A minibinder for the bacterial ATP synthase delta subunit

The target was the delta subunit of bacterial ATP synthase, which helps link the enzyme's catalytic head to its peripheral stalk. The site combined its N-terminal tail with a helical surface, hydrophobic in the middle and charged at the edges.

The target sequence was: MKVSTTDYAKTLYEMTKGKSQGEIDGIVSDFAKFLLKKRQAGKIGKISEKFSQIWNAKNKTVDCEISSVQKLDDQVVEKIRKYVAEKYHAEKVNVENRIDGKLKGGIVIRVGNEMIDASVSGMIFRLKKSLTN

The starting binder, a helical protein of 90 residues, was: SLEKYKKLFDLAREILELEEEIEKNRGSPKRKKLLEELKEKLKELYSHIKKHPELQKDWREKLDKFEKELKDEDKREVYKEAKKEVDESQ

Predicted starting complex, target first:
Amino acid sequence: MKVSTTDYAKTLYEMTKGKSQGEIDGIVSDFAKFLLKKRQAGKIGKISEKFSQIWNAKNKTVDCEISSVQKLDDQVVEKIRKYVAEKYHAEKVNVENRIDGKLKGGIVIRVGNEMIDASVSGMIFRLKKSLTN
Amino acid sequence: SLEKYKKLFDLAREILELEEEIEKNRGSPKRKKLLEELKEKLKELYSHIKKHPELQKDWREKLDKFEKELKDEDKREVYKEAKKEVDESQ
């Protein structure tokens, strides 16, 4: 009977659902110490990745990273949030805005393993245009 | 909270080790004793799950899948026997 990384991640989700952030931090810390003690430390990265996927699926939540040359106006960020929520059928979108001076302009939106380059995407261009009207 | 999951994972590891040892001893007189040890560990696991409703919800079906996916009929019968004995106890 071999316990999978998915099984560990589902267990962590069951232990943390409905808890406060402080409680979750304690549970995750204790769970990591347990994995280390049982020589499962090499699995921690995979378990964490699967935990985030389970958490997001259960809470209809999507993590979104926005990369841009300069800080975006809050209204632009909110339009991108709505676009991502609609595209991915999410009730909540966690947005992290990252400044990347190496971009040649425009906006890059990353959701999981998908990437949307605003300089190429007509959807992003239309979204920006609707914000300026 | 965490302790019931640690016990579950410790029992699972011990069961895996027994299953591997049984495989190494396919033609050996030791196999019967190892199958009896496996049965007792499975009874511990099924009992632990039965005592904790949140474990039973998630893990009872998973154990049934492990049983059905086993190709070794002696191991599969031990799973059935352990489950039955725990289910019939209080």

However plausible they seem, all the structures and binding effects here were computed, and none was measured.

The binder's first helix lay across target Thr11, Met15 and Phe34, while its third met target Asp7 and the tail, Met1 to Val3. Each mutant carried two replacements in the binder and was compared with its parent, the best design up to that point.

We began with Leu16Ile/Trp59Arg. Leu16 had rested against target Met1 and Lys2, and Trp59 against target Val3 and Asp7. The predicted effect on binding was an impairment. No reliable pose emerged, but trading a broad aromatic ring for a flexible, charged chain may have left target Val3 poorly covered.

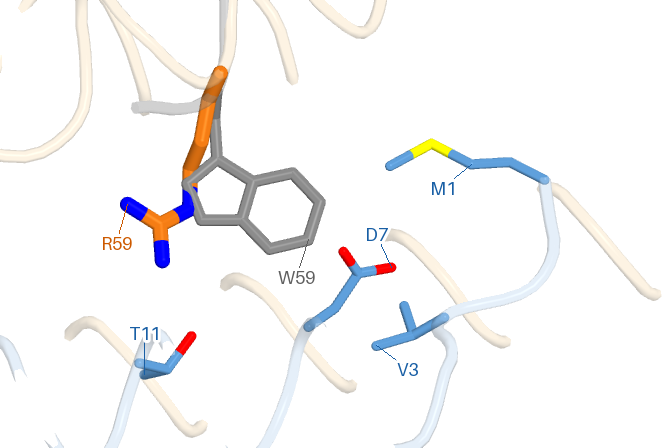
Trp59Arg is overlaid on the parent's pose near target Met1, Val3, Asp7 and Thr11, with the old side chain gray, the new one orange and target residues blue. The close-ups each come from a single predicted structure, whose polar contacts are dashed; the discussion ignores those that don't recur across predictions.

Leu16Met/Leu63Phe changed two leucines that touched target Met1, with Leu16 also reaching Lys2. In this mutant, modelled binding was diminished, and the binder's placement was uncertain. Both new residues were still hydrophobic, so shape perhaps mattered around the tail.

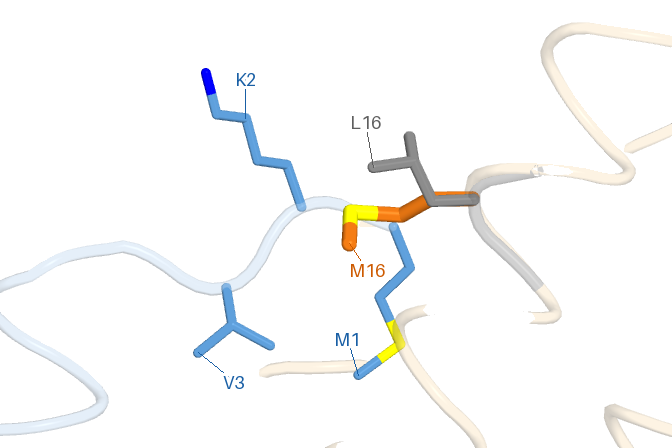
Leu16Met is overlaid on the parent's pose beside target Met1, Lys2 and Val3.

In Asp10Lys/Asp58Gly, the first aspartate had formed a salt bridge with target Lys38, and the second had sat near the like charge of target Glu14. The pair made predicted binding weaker. There was no dependable pose, though lysine might have repelled target Lys38, and glycine might have destabilized the third helix.

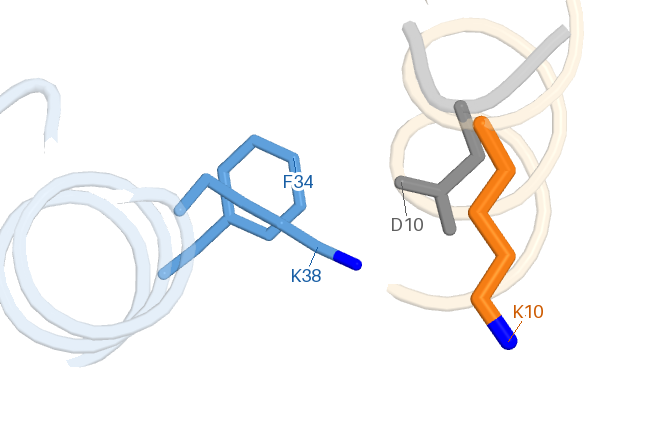
Asp10Lys is superimposed on the parent's pose near target Phe34 and Lys38.

Lys6Ile/Asp58His replaced a lysine lying against target Phe34 and that same aspartate near target Glu14. The computed verdict was favorable, and this mutant became the parent. Ile6 kept the Phe34 contact, while His58 hydrogen-bonded to target Asp7 and leaned on both it and Lys10. Binder Trp59 gained a hydrogen bond to target Thr11, and binder Lys62 reached target Met1 and the Lys2 backbone, although binder Ala12, Leu16 and Leu45 eased away from Met1. Relief of charge repulsion and a more hydrophobic partner for Phe34 could both have contributed.

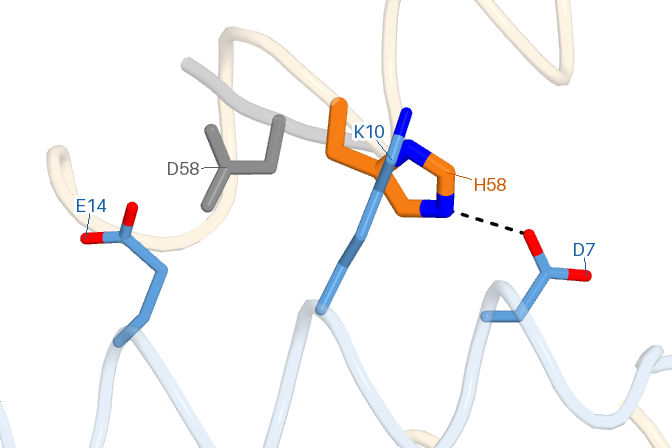
Asp58His is shown with target Asp7, Lys10 and Glu14.

Next came Tyr5Phe/His58Phe. Tyr5 had touched target Thr11 and Met15, and His58 target Asp7 and Lys10. Grafting these onto the parent loosened its predicted grip. The pose was unresolved, but both replacements kept a ring while removing its polar atoms, which suggested that aromatic bulk was not enough at one or both positions.

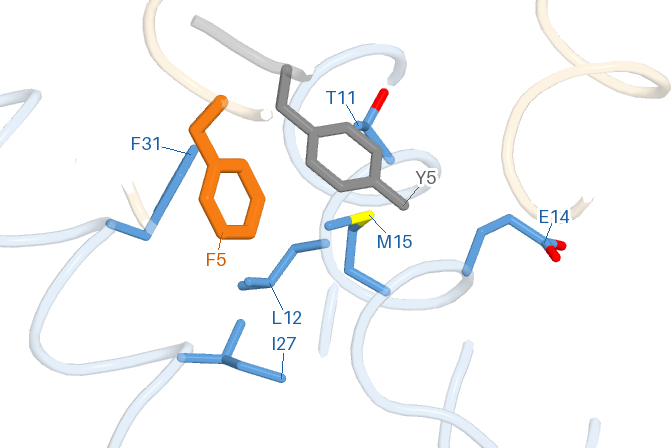
Tyr5Phe is shown among target residues including Thr11, Glu14 and Met15.

Leu2Phe/Tyr5Gln altered the start of the first helix, where Leu2 met target Asp30 and Tyr5 met target Thr11 and Met15. The modelled result was impaired binding, without a trustworthy pose. Glutamine may have covered Met15 less well than a ring, or phenylalanine may have fitted poorly at position 2.

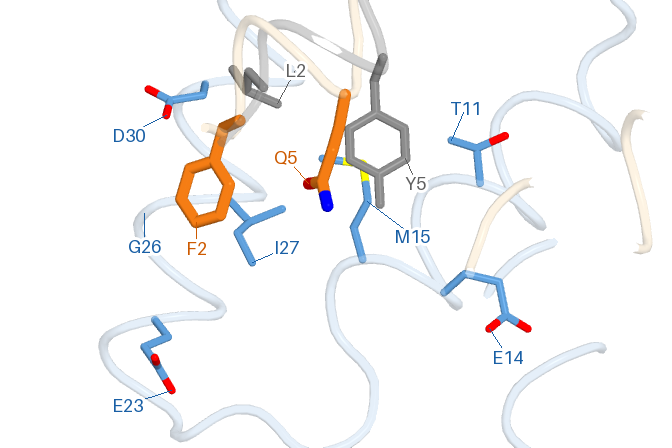
Leu2Phe/Tyr5Gln is shown near target Thr11, Met15, Ile27 and Asp30.

In Arg13Leu/Glu19Lys, the arginine had lacked a consistent partner, whereas the glutamate had hydrogen-bonded to the backbone of target Met1. This mutant's predicted binding was greatly diminished. Its contacts could not be assigned, but lysine cannot accept a hydrogen bond as glutamate does, and it might have been repelled by the target's positive amino terminus.

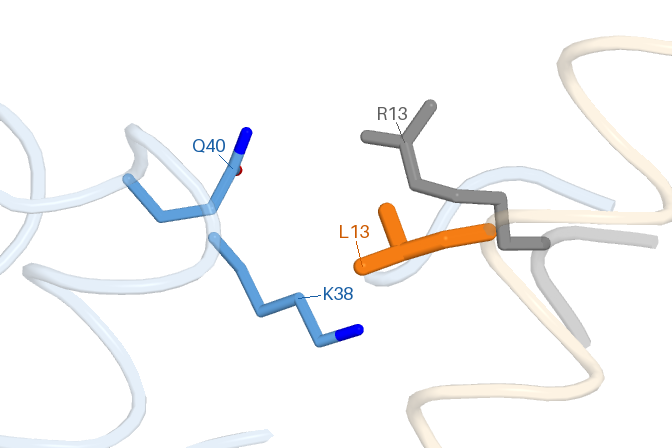
Arg13Leu is shown with target Lys38 and Gln40.

Tyr5Phe/Trp59Lys changed the tyrosine over target Thr11 and Met15, and the tryptophan that covered target Val3 and Asp7 and hydrogen-bonded to Thr11. Together they made computed binding much weaker, with no settled pose. As with arginine earlier, a flexible cation at position 59 probably could not stand in for the flat indole ring.

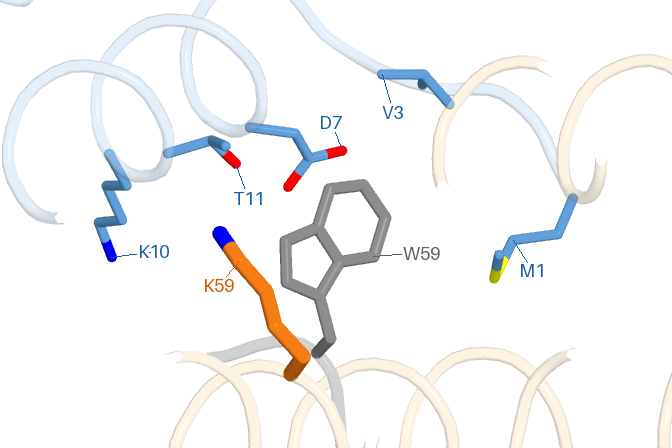
Trp59Lys is laid onto the parent's pose near target Val3, Asp7 and Thr11.

Then came Leu2Tyr/Lys62Gln. Leu2 had touched target Asp30, while Lys62 had lain against target Met1, hydrogen-bonded to the Lys2 backbone and formed a salt bridge with Asp7. The predicted verdict was strongly unfavorable. The binder could not be placed reliably, but a neutral glutamine would have given up that salt bridge, and a ring at position 2 may have added to the cost.

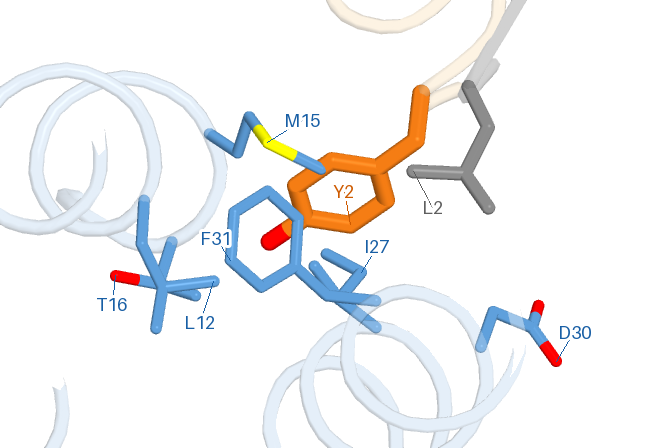
Leu2Tyr is overlaid on the parent's pose near target Met15, Ile27, Asp30 and Phe31.

Leu2Pro/Phe9Tyr replaced the same leucine by target Asp30 and a phenylalanine nestled among target Val3, Tyr8, Thr11, Phe31 and Phe34. Adding these to the parent greatly loosened its modelled grip and left the geometry uncertain. Burying a hydroxyl in that largely hydrophobic pocket could have been costly, and proline could have disturbed the start of the helix.

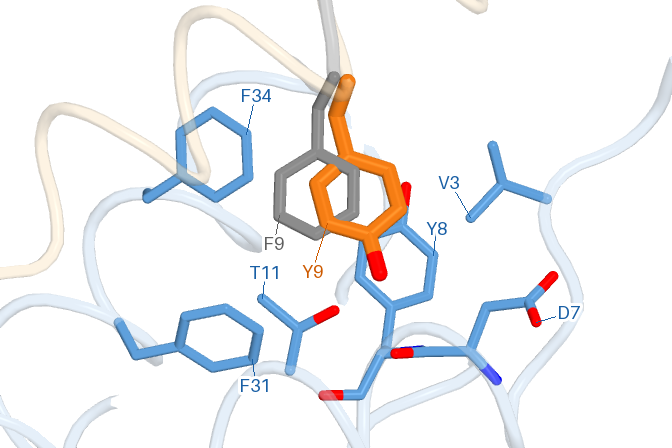
Phe9Tyr is superimposed on the parent's pose among target Val3, Tyr8, Thr11, Phe31 and Phe34.

In Glu54Arg/Leu63Gly, the glutamate had only grazed target Glu14, and the leucine had pressed against target Met1. The expected effect on binding was an impairment. No clear pose was available, but glycine would have removed a hydrophobic support for Met1 and perhaps made the helix more flexible.

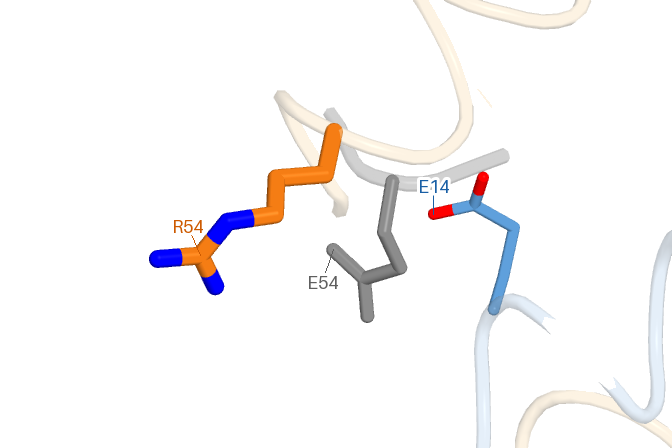
Glu54Arg is laid onto the parent's pose beside target Glu14.

Glu19Leu/Leu63Trp changed two partners of target Met1: Glu19 had bonded to its backbone, and Leu63 had rested against it. Computed binding for this mutant was sharply diminished, and its placement was unclear. Leucine's side chain could not make the hydrogen bond, and tryptophan may have crowded the tail.

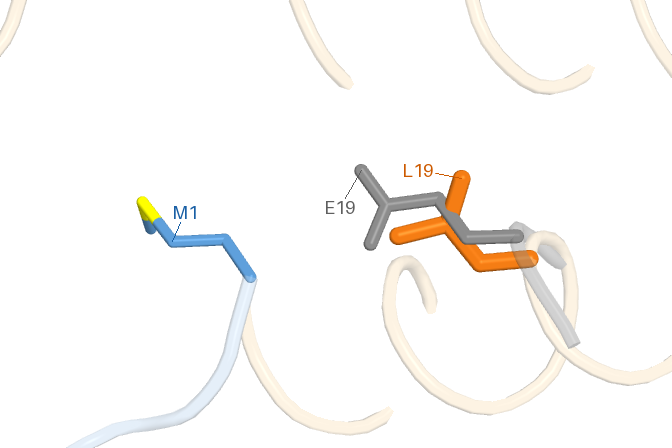
Glu19Leu is overlaid on the parent's pose beside target Met1.

Leu16Gln/Lys62Tyr replaced a leucine that now only brushed target Met1 and Lys2, and the lysine that linked those residues to target Asp7. This made predicted binding weaker. Tyr62 kept the contacts with Met1 and Asp7 and the backbone hydrogen bond to Lys2, but lost the salt bridge. Gln16 settled against target Met1, as did binder Ala12, Ile15 and Glu19. The extra packing apparently did not make up for the missing charge pair, although the polar residue at position 16 may also have mattered.

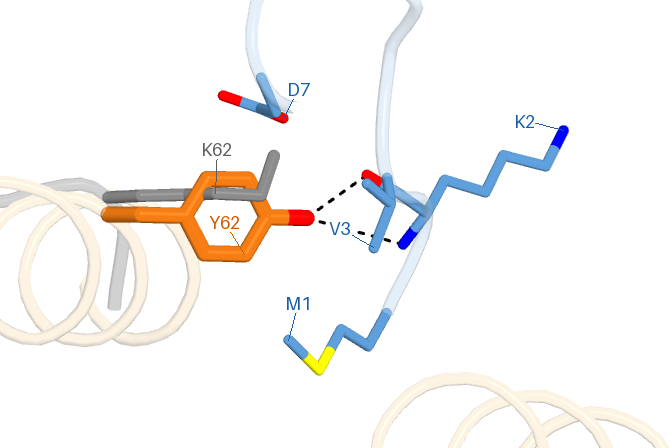
Lys62Tyr is shown with target Met1, Lys2, Val3 and Asp7.

In Tyr5Gln/Asp10Glu, the tyrosine had covered target Thr11 and Met15, and the aspartate had paired with target Lys38. The modelled verdict was heavily unfavorable, with no credible pose. Loss of the ring was a plausible cause, but glutamate's extra length could also have misplaced an otherwise suitable charge.

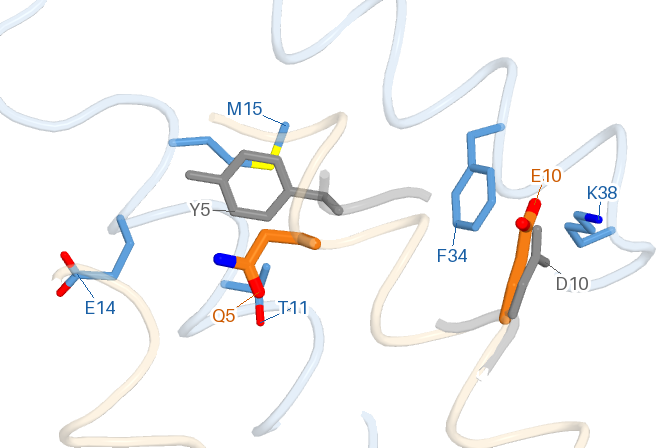
Tyr5Gln/Asp10Glu is superimposed on the parent's pose near target Thr11, Met15, Phe34 and Lys38.

Ile6Tyr/Arg13Glu changed the isoleucine on target Phe34 and the arginine that had no regular partner. Grafting these onto the parent greatly improved its predicted grip, and this mutant became the new parent. Tyr6 spread across target Met15, Phe31 and Phe34 and hydrogen-bonded to the Phe31 backbone. Glu13 lay against target Lys38 and formed a salt bridge with it. Binder Leu2 shifted from target Asp30 to Ile27, and binder Tyr5 gained contact with target Glu14. A better-filled hydrophobic patch and a complementary charge both seemed likely contributors, but their shares could not be separated.

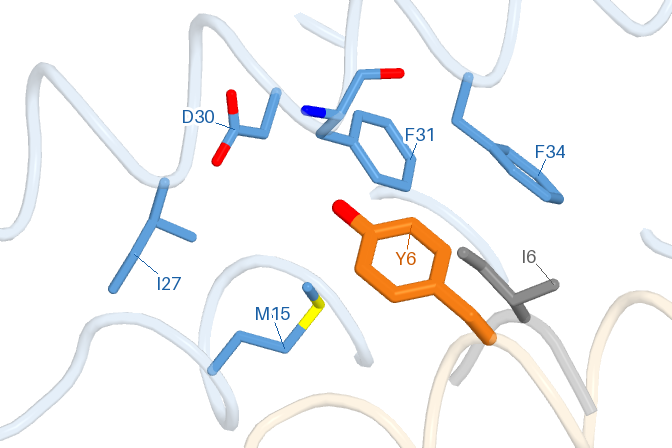
Ile6Tyr is shown with target Met15, Ile27, Asp30, Phe31 and Phe34.

Tyr6Leu/His58Glu replaced that tyrosine on target Met15, Phe31 and Phe34, along with the histidine on target Asp7 and Lys10. The predicted effect was a large impairment. The pose was indeterminate, but leucine lacked tyrosine's reach and hydroxyl, and glutamate probably brought negative charge back near target Asp7 and Glu14.

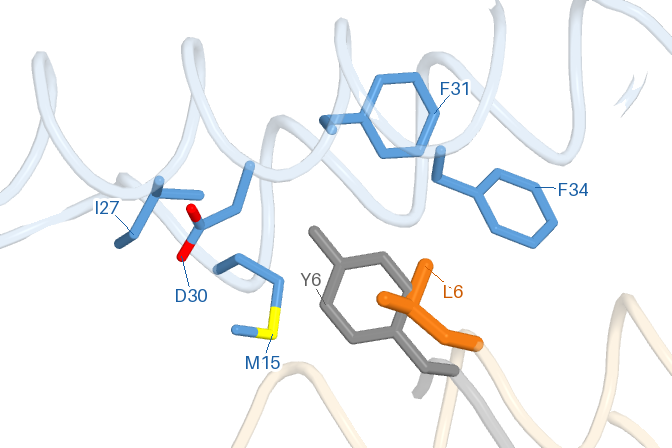
Tyr6Leu is shown with target Met15, Ile27, Asp30, Phe31 and Phe34.

In His58Lys/Phe66Ile, the histidine had hydrogen-bonded to target Asp7 and touched Lys10, and the phenylalanine had rested on target Met1. This mutant's modelled binding was diminished. Lys58 formed a salt bridge with Asp7 but did not keep the Lys10 contact. Ile66 still touched target Met1, joined by binder Ala12, Ile15 and Leu16. However, Leu16 left target Lys2, and binder Trp59 lost its hydrogen bond to target Thr11. The new salt bridge perhaps failed to offset a poorer fit along the third helix.

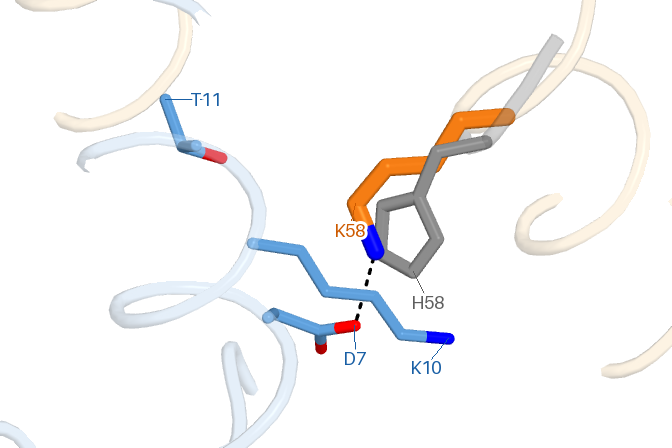
His58Lys is shown with target Asp7, Lys10 and Thr11.

The best design overall carried Lys6Tyr/Arg13Glu/Asp58His relative to the start, and it was predicted to bind far better, with a confidently modelled interface.

Its sequence was: SLEKYYKLFDLAEEILELEEEIEKNRGSPKRKKLLEELKEKLKELYSHIKKHPELQKHWREKLDKFEKELKDEDKREVYKEAKKEVDESQ

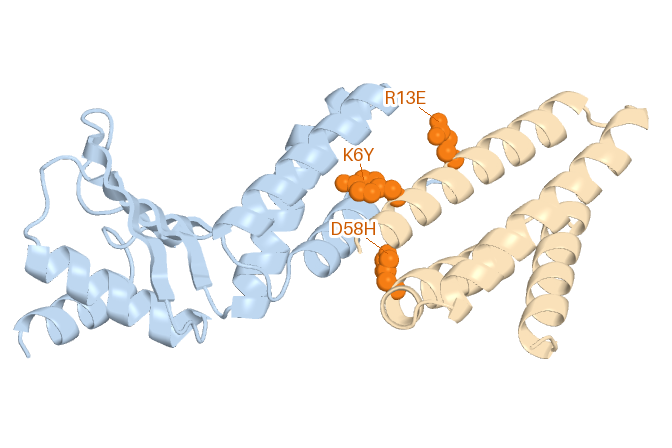
The whole final complex is shown with the target pale blue, the binder pale orange and the changed binder side chains, Tyr6, Glu13 and His58, as orange spheres.

So what did this target want? Because replacements came in pairs, the lessons for single positions remained inferences. On the binder's first helix, the predictions favored an aromatic cluster: Tyr5 over target Thr11 and Met15, Phe9 in the pocket by target Tyr8, and Tyr6 covering target Phe34 and bonding to the Phe31 backbone. Around it they favored an aliphatic Leu2, acidic Asp10 and Glu13 facing target Lys38, and Glu19 accepting a hydrogen bond from the target's Met1 backbone.

On the third helix, they favored the polar rings of His58 and Trp59, hydrogen-bonded to target Asp7 and Thr11 respectively, and a positive Lys62 linking Asp7 to the tail. The binder's hydrophobic Leu16, Leu63 and Phe66 lined that tail. The predictions argued against like charges facing target Lys38, Asp7 or Glu14, flexible polar chains in place of the binder's aromatic rings, glycine in its third helix, and extra bulk at its positions 2 and 63.